Mutating a helical minibinder against a phage tail assembly chaperone

A methionine on one of the target's helices sits in the middle of this site, its flexible, greasy side chain surrounded by other nonpolar residues and a rim of glutamines and lysines. The target is a tail assembly chaperone from an unclassified Caudoviricetes phage, possibly just one domain of it, and the binder is a 64-residue minibinder. All structures and outcomes here come from computer models, so experiments could tell a different story.

Target sequence: MSATETTEVQAQAPEILSREDALAKIFSAKPEHQDTVLFGVAVQLRNPTLEEVLDAQAQEDKKRAAVDMLIRYVFLPNGEKLFGEEHVESLLGLPFGKDLQDIQKAIMKLSGIEVKGDDKSQAEADPA

Starting binder: SEEEENSLALFLLFEFFTFARAGSPAADEAYREALSEMRRYRSPEVRSYERLLRRLYREYRRRR

In silico complex, binder last:
Amino acid sequence: MSATETTEVQAQAPEILSREDALAKIFSAKPEHQDTVLFGVAVQLRNPTLEEVLDAQAQEDKKRAAVDMLIRYVFLPNGEKLFGEEHVESLLGLPFGKDLQDIQKAIMKLSGIEVKGDDKSQAEADPA
Amino acid sequence: SEEEENSLALFLLFEFFTFARAGSPAADEAYREALSEMRRYRSPEVRSYERLLRRLYREYRRRR
């Protein structure tokens, strides 16, 4: 079915909009998201904003970078950020175990990266 | 233990990912450190993380 790999005809042809309508649509764009669980709490993962990515480029502290990822990616299902800068110390104190491992893997999956995924796919791409 | 090695290796992979996603030059050092540490680990699961780390680094370098 290579001729029809597109799902919904690529979600329909892009609309040709007036300048104002185009700006409004772009500036109201919503990030892709994924529902998951963190320490038994329902949360939603969303990609960070451009400002947050640019802020991350300046960060050189590995501990802070990891915490900042949690702050930037984790939301309540209603779209409100769950964590803020006031929670840095508490986040550093979280148990380093399965719950944190699962959320880290989920964040990577939101970016299209499957951790410990299907090894048959990996074997074909890199037969080690 | 294997669980400790798996957790630390995943954390190192995640650290690299955070810098690489941001396009930070710190990603190169994070990669080298992660690879060096993972190679010391004996857990079979860490080999999977190491393979993914190398793949992600190739993709990161290609984007630069």
């Amino acid at each position: 079915m290579s001729a029809t790999e597109t799902t919904e005809v690529q979600a329909q042809a892009p609309e040709i909009l007036s300048r104002e309508d185009a700006l409004a649509k772009i500036f109201s764009a919503k990030p892709e998201h994924q529902d998951t669980v963190l320490f038994g709490v329902a949360v939603q993962l969303r990609n960070p904003t451009l400002e947050e990515v640019l802020d991350a480029q300046a960060q050189e502290d590995k501990k802070r970078a990891a915490v900042d990822m949690l702050i930037r990616y984790v939301f309540l299902p209603n779209g409100e950020k769950l964590f803020g800068e006031e929670h840095v110390e508490s986040l550093l104190g979280l148990p380093f175990g399965k719950d944190l491992q699962d959320i880290q893997k989920a964040i990577m999956k939101l970016s299209g990266i499957e951790v410990k995924g299907d090894d048959k796919s990996q074997a074909e791409a890199d037969p080690a | 233990s294997e669980e400790e090695e798996n957790s630390l290796a995943l954390f190192l992979l995640f650290e690299f990912f955070t810098f690489a996603r941001a396009g930070s030059p710190a990603a190169d050092e994070a990669y080298r450190e992660a690879l060096s540490e993972m190679r010391r680990y004996r857990s079979p699961e860490v080999r999977s993380y190491e393979r993914l780390l190398r793949r992600l680094y190739r993709e990161y370098r290609r984007r630069r």

The methionine is the target's Met69. The binder's first helix lies across it, with Phe14 and Phe17 touching both Met69 and nearby Met108. Binder helix 2 contributes a salt bridge from Glu33 to the target's Lys62, and helix 3 rests against the target's Ile113 and Val115. Every mutation below is in the binder, and each round is compared with the working design, meaning the best one up to that point.

Round 1 changes arginine 21 to methionine in helix 1, where the arginine hydrogen bonds to the target's Asn47, Tyr73 and Ser111. The variant scores about level with the working design and is not kept. Met21 only grazes the target's Val53 and Ser111. Buried polar groups pay a price for shedding water, which may be why those hydrogen bonds seem to bring little net benefit.

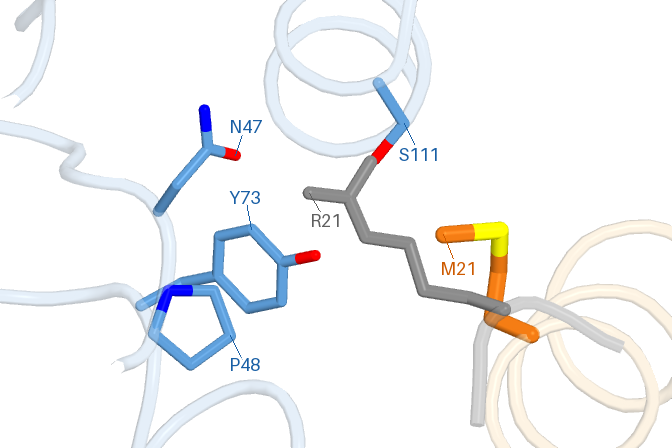
Arginine 21 to methionine near target Asn47, Pro48, Tyr73 and Ser111, with the old side chain in gray, the new one in orange and target residues in blue. Each close-up shows one of several predicted models, with close polar atoms joined by dashes; the text follows the consensus of the predictions, so the two can differ.

Round 2 takes serine 24 to proline, in the loop after helix 1. The serine makes only glancing contact with the target's Gln57 and Gln59. The predicted effect is negative, and the serine stays. The model cannot place this variant reliably, so there are no new contacts to read. Proline restricts the backbone and cannot donate a hydrogen bond, either of which might suit this loop poorly.

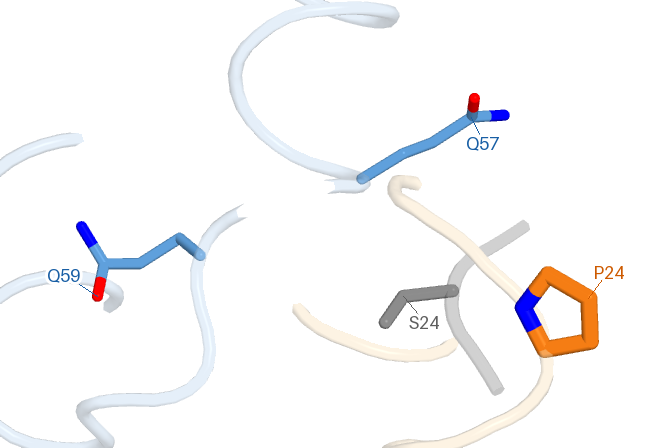
Serine 24 to proline, laid onto the earlier design's pose, with target Gln57 and Gln59.

Round 3 tries phenylalanine 11 to histidine, replacing a helix 1 ring that leans against the target's Phe96. Predicted binding is essentially unchanged, so the mutation is set aside. His11 still meets Phe96 and adds a hydrogen bond to the target's Gln104, while binder Arg21 loses its bond to Ser111. A more polar ring appears acceptable here.

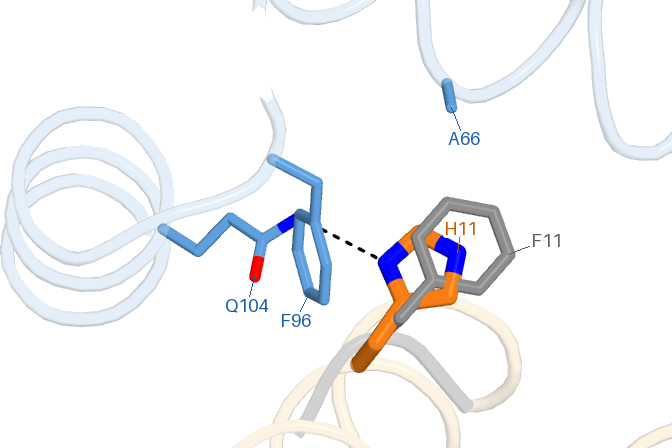
Phenylalanine 11 to histidine, with target Ala66, Phe96 and Gln104.

Round 4 combines glutamate 15 to glutamine with serine 24 to asparagine. Glu15, in helix 1, lies against the target's Lys62, and Ser24 brushes Gln57 and Gln59. The pair is predicted to boost binding greatly, and both mutations enter the working design. Gln15 keeps the Lys62 contact. Asn24 rests against Gln57 and hydrogen bonds to the target backbone at Ala56, Gln57 and Gln59. Elsewhere, binder Thr18 gains contact with Ala65 and Ser7 with Gln101, while Phe19 loses Glu60. An amide capping the exposed backbone at the end of a target helix is an attractive explanation, but neither mutation is tested alone, so the credit belongs to the pair.

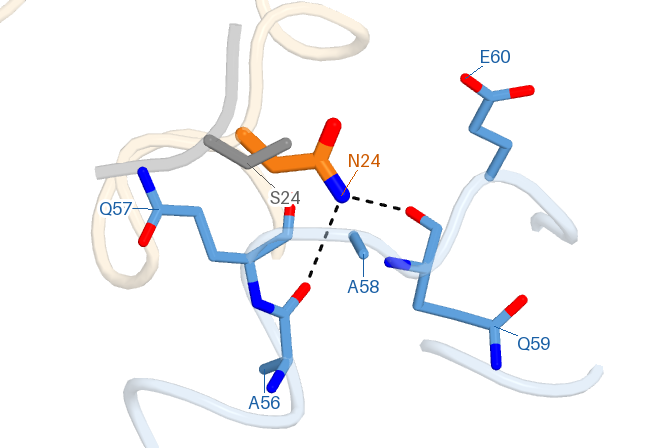
Serine 24 to asparagine, with target Ala56, Gln57, Ala58, Gln59 and Glu60.

Round 5 pairs phenylalanine 11 to leucine with leucine 52 to arginine. Phe11 touches the target's Phe96, and Leu52, in helix 3, sits against its Ile113 and Val115. This variant scores far below the working design, and both mutations are dropped. Leu11 still reaches Phe96, whereas Arg52 gives up the nonpolar contacts for a hydrogen bond to the backbone of target Glu114. That could be a poor trade, though losing the ring at position 11 may matter too.

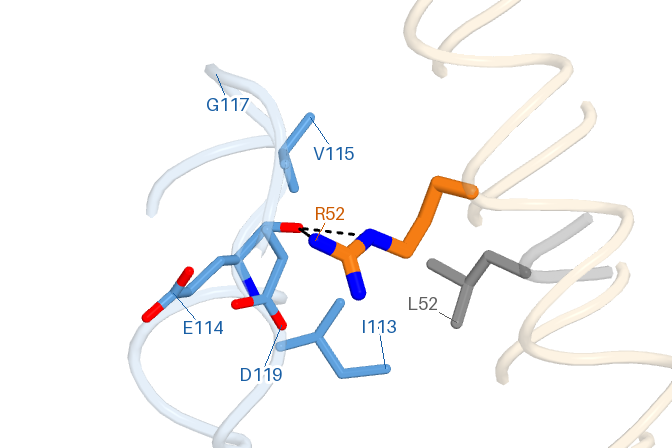
Leucine 52 to arginine, with target Ile113, Glu114, Val115, Gly117 and Asp119.

Round 6 changes phenylalanine 19 to proline, at a helix 1 position that covers the target's Lys62 and Ala65. This is expected to hurt binding badly and is rejected. No trustworthy binding arrangement emerges. Proline lacks the backbone hydrogen a helix needs, so it probably distorts the main binding helix as well as removing the ring.

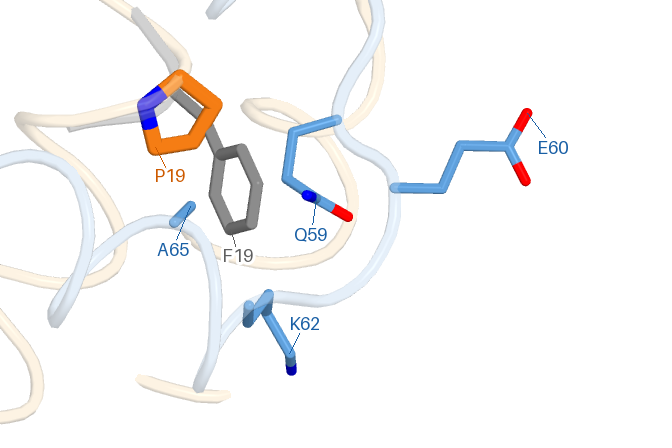
Phenylalanine 19 to proline, with target Gln59, Glu60, Lys62 and Ala65.

Round 7 is glutamate 45 to arginine in helix 3, where the glutamate touches the target's Gly117. The mutation is predicted to diminish binding, so Glu45 remains. Arg45 finds no lasting partner, and binder Thr18 loses contact with Ala65. The target's Lys105 and Lys116 are nearby and may prefer a negative neighbor to a positive one.

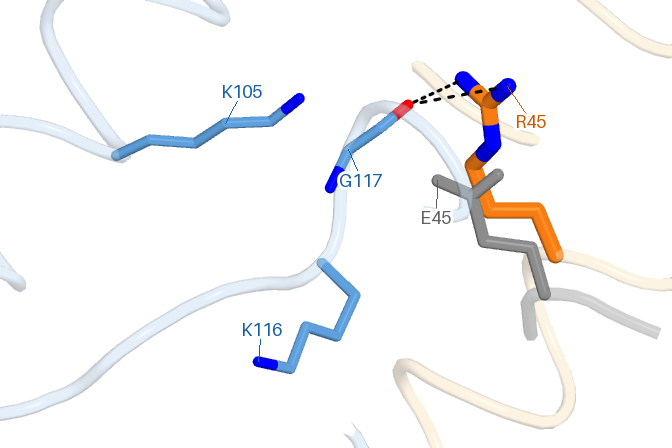
Glutamate 45 to arginine, with target Lys105, Lys116 and Gly117.

Round 8 takes threonine 18 to tryptophan in helix 1. The threonine nestles against the target's Ala65 and Met69. The predicted effect is strongly negative, and the working design stands. Trp18 reaches the target's Pro48, Ala56, Met69, Arg72 and Tyr73, and binder Glu29 gains a salt bridge to Lys62, but binder Phe17 comes off Met69. The big ring probably disturbs how the helix seats, so a wider reach need not mean a better fit.

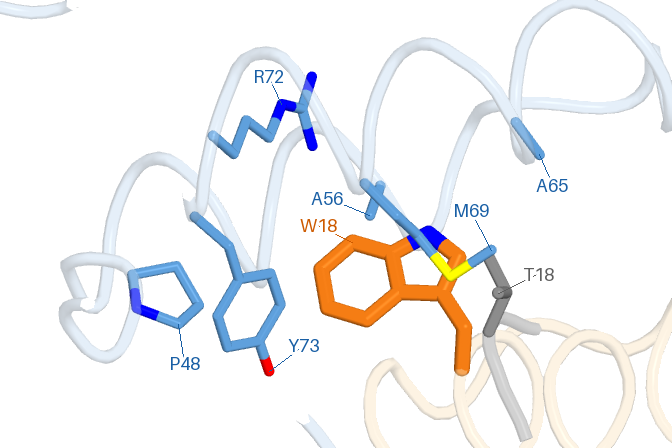
Threonine 18 to tryptophan, with target Pro48, Ala56, Ala65, Met69, Arg72 and Tyr73.

Round 9 changes leucine 10 to phenylalanine, early in helix 1, where the leucine lies along the target's Gln101 and Lys105. It scores above the working design and is carried forward. Phe10 keeps those partners and extends to Gln104, Met108 and Val115. Binder Ser7 loses its hold on Gln101, and Leu8 its contact with Phe96. The broader ring likely covers enough additional nonpolar surface to outweigh those losses.

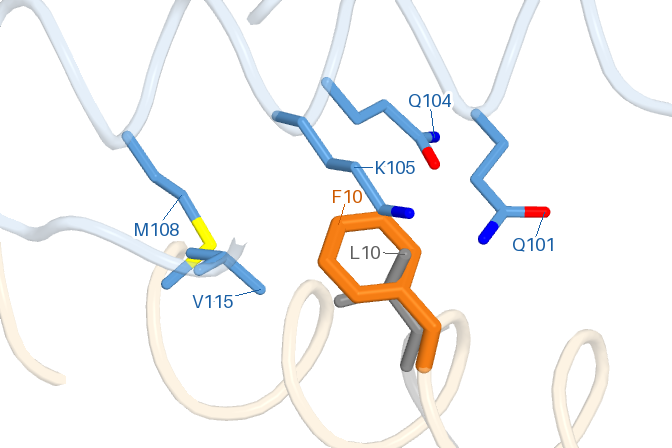
Leucine 10 to phenylalanine, with target Gln101, Gln104, Lys105, Met108 and Val115.

Round 10 makes two mutations, phenylalanine 10 to tyrosine and glutamine 15 to arginine. Phe10 occupies the patch just described, and Gln15 touches the target's Lys62. Together they are predicted to diminish binding sharply, and neither is retained. The model gives no dependable placement for the binder. The tyrosine hydroxyl might be buried without a partner, or the arginine might repel Lys62, but this round cannot separate the two.

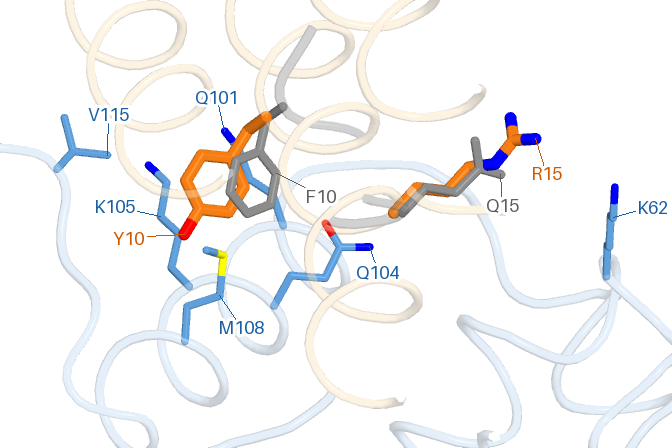
Phenylalanine 10 to tyrosine and glutamine 15 to arginine, with target Lys62, Gln101, Gln104, Lys105, Met108 and Val115.

Round 11 tries threonine 18 to methionine, again replacing the residue that meets the target's Ala65 and Met69. The result scores below the working design, so the threonine stays. Met18 keeps both contacts and adds Ala66, which does not by itself explain the drop. Taken with the tryptophan result, it suggests there is little room for a larger side chain.

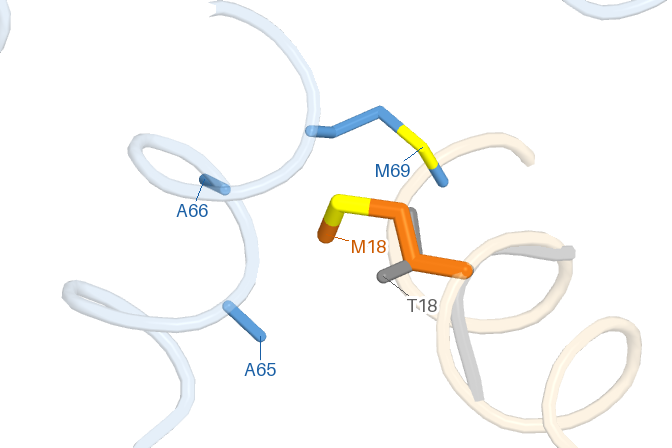
Threonine 18 to methionine, with target Ala65, Ala66 and Met69.

Round 12 is serine 7 to asparagine, near the start of helix 1, where the serine touches the target's Phe96. The predicted effect is neutral, and the mutation is not adopted. Asn7 exchanges that contact for a hydrogen bond to the target's Gln101. At the edge of the interface, where water competes for such bonds, the swap is plausibly an even one.

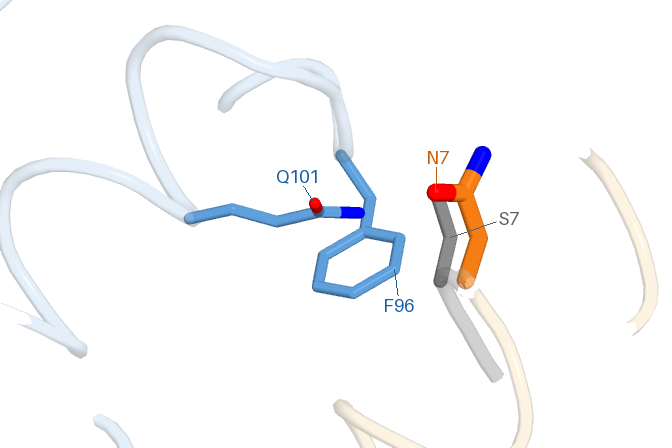
Serine 7 to asparagine, with target Phe96 and Gln101.

Round 13 joins threonine 18 to arginine with proline 44 to alanine. Thr18 contacts the target's Ala65 and Met69, while Pro44, in helix 3, has no consistent contact with the target. The combination is expected to hurt a great deal and is discarded. The binder's position becomes uncertain in the model. A long, charged residue at 18 would fit the pattern of crowding there, although an effect of Ala44 on the fold cannot be excluded.

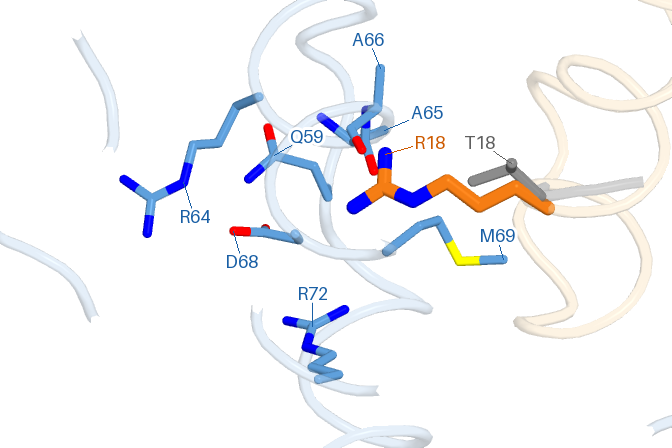
Threonine 18 to arginine, laid onto the earlier design's pose, with target Gln59, Arg64, Ala65, Ala66, Asp68, Met69 and Arg72.

Round 14 changes alanine 26 to lysine in helix 2, where the alanine makes no regular contact with the target. This is expected to help binding, and Lys26 joins the working design. The lysine lies against the target's Glu60, while binder Arg21 loses its hydrogen bonds to Asn47 and Tyr73. Extra reach and a complementary charge are the likely benefits, though no salt bridge is seen.

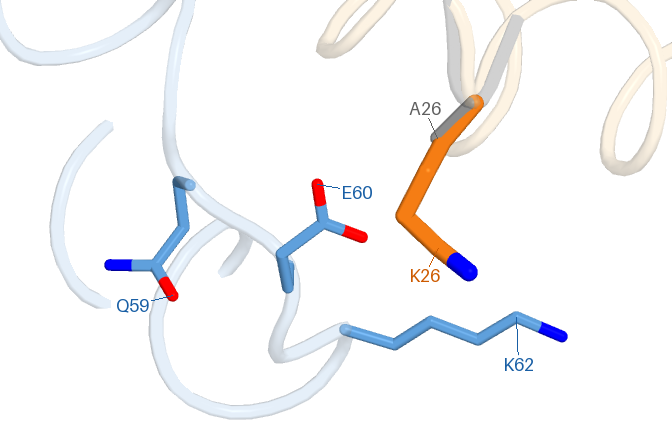
Alanine 26 to lysine, with target Gln59, Glu60 and Lys62.

Round 15 takes alanine 22 to phenylalanine at the end of helix 1. The alanine touches the target's Ala56, and its backbone hydrogen bonds to Gln57. The predicted effect is positive, and the mutation is kept. Phe22 preserves both interactions and reaches the target's Pro48, Val53, Met69 and Tyr73. Binder Arg21 regains its bonds to Asn47 and Tyr73, while Thr18 loses Ala65. The ring seems to fill a nonpolar pocket that alanine leaves empty. Trp18 reaches much of the same pocket, so the position from which a ring enters probably matters.

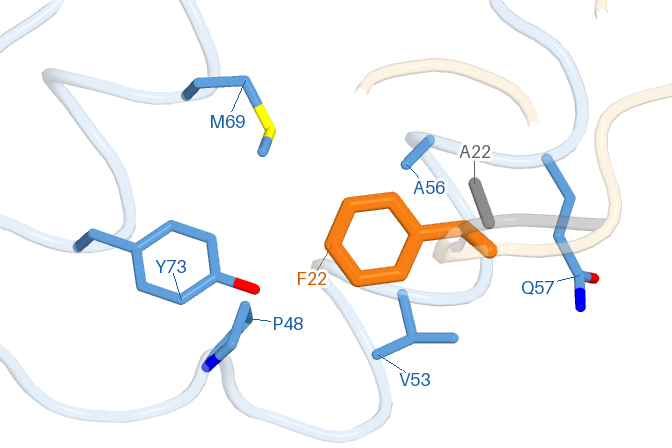
Alanine 22 to phenylalanine, with target Pro48, Val53, Ala56, Gln57, Met69 and Tyr73.

Round 16 is serine 48 to glycine in helix 3, where the serine just skims the target's Lys116. The variant scores on a par with the working design, which stays as it is. Gly48 has no persistent target contact, and presumably there is little to lose here.

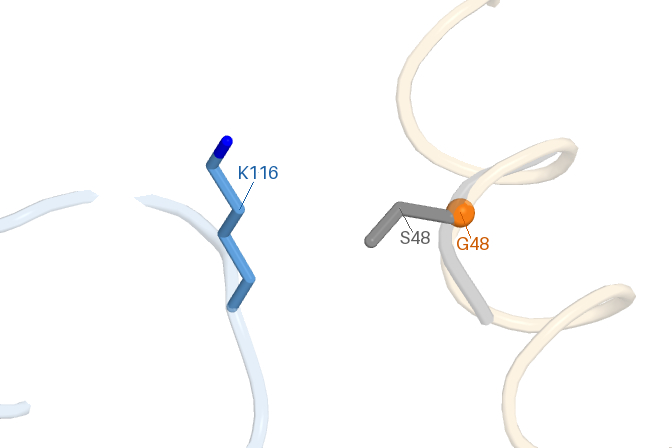
Serine 48 to glycine, with target Lys116.

The best design overall is the one from round 15, carrying Phe10, Gln15, Phe22, Asn24 and Lys26. It scores far above the starting binder, and its interface is modelled with confidence.

Final binder: SEEEENSLAFFLLFQFFTFARFGNPKADEAYREALSEMRRYRSPEVRSYERLLRRLYREYRRRR

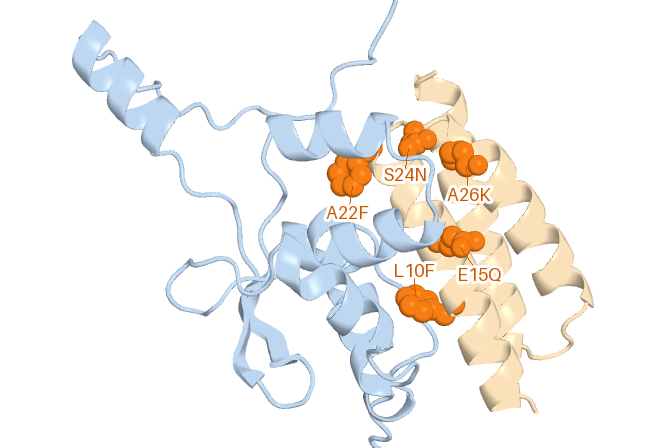
The whole final complex, with the target in pale blue, the binder in pale orange and the side chains that differ from the start as orange spheres.

For this target, the predictions favor an intact first helix presenting nonpolar rings to the surface around Met69 and Met108. Binder Phe14 and Phe17 form the center, though neither is varied here. On either side, phenylalanine is preferred at 10, toward the target's Met108 and Val115, and at 22, in the pocket lined by Pro48, Val53 and Tyr73. Position 18 does best with the small threonine. Binder Tyr49, Leu52 and Leu56 cover the target's Ile113 and Val115, and are probably best left hydrophobic.

Around the rim, the models favor Asn24 beside the target's exposed backbone, in combination with Gln15, along with a lysine at 26 near Glu60 and a glutamate at 45. Positions 7, 11, 21 and 48 each tolerate the single mutation tried. The predictions argue against proline at 19 or 24, larger residues at 18 and arginine at 45, and against the pairings of Leu11 with Arg52 and Tyr10 with Arg15.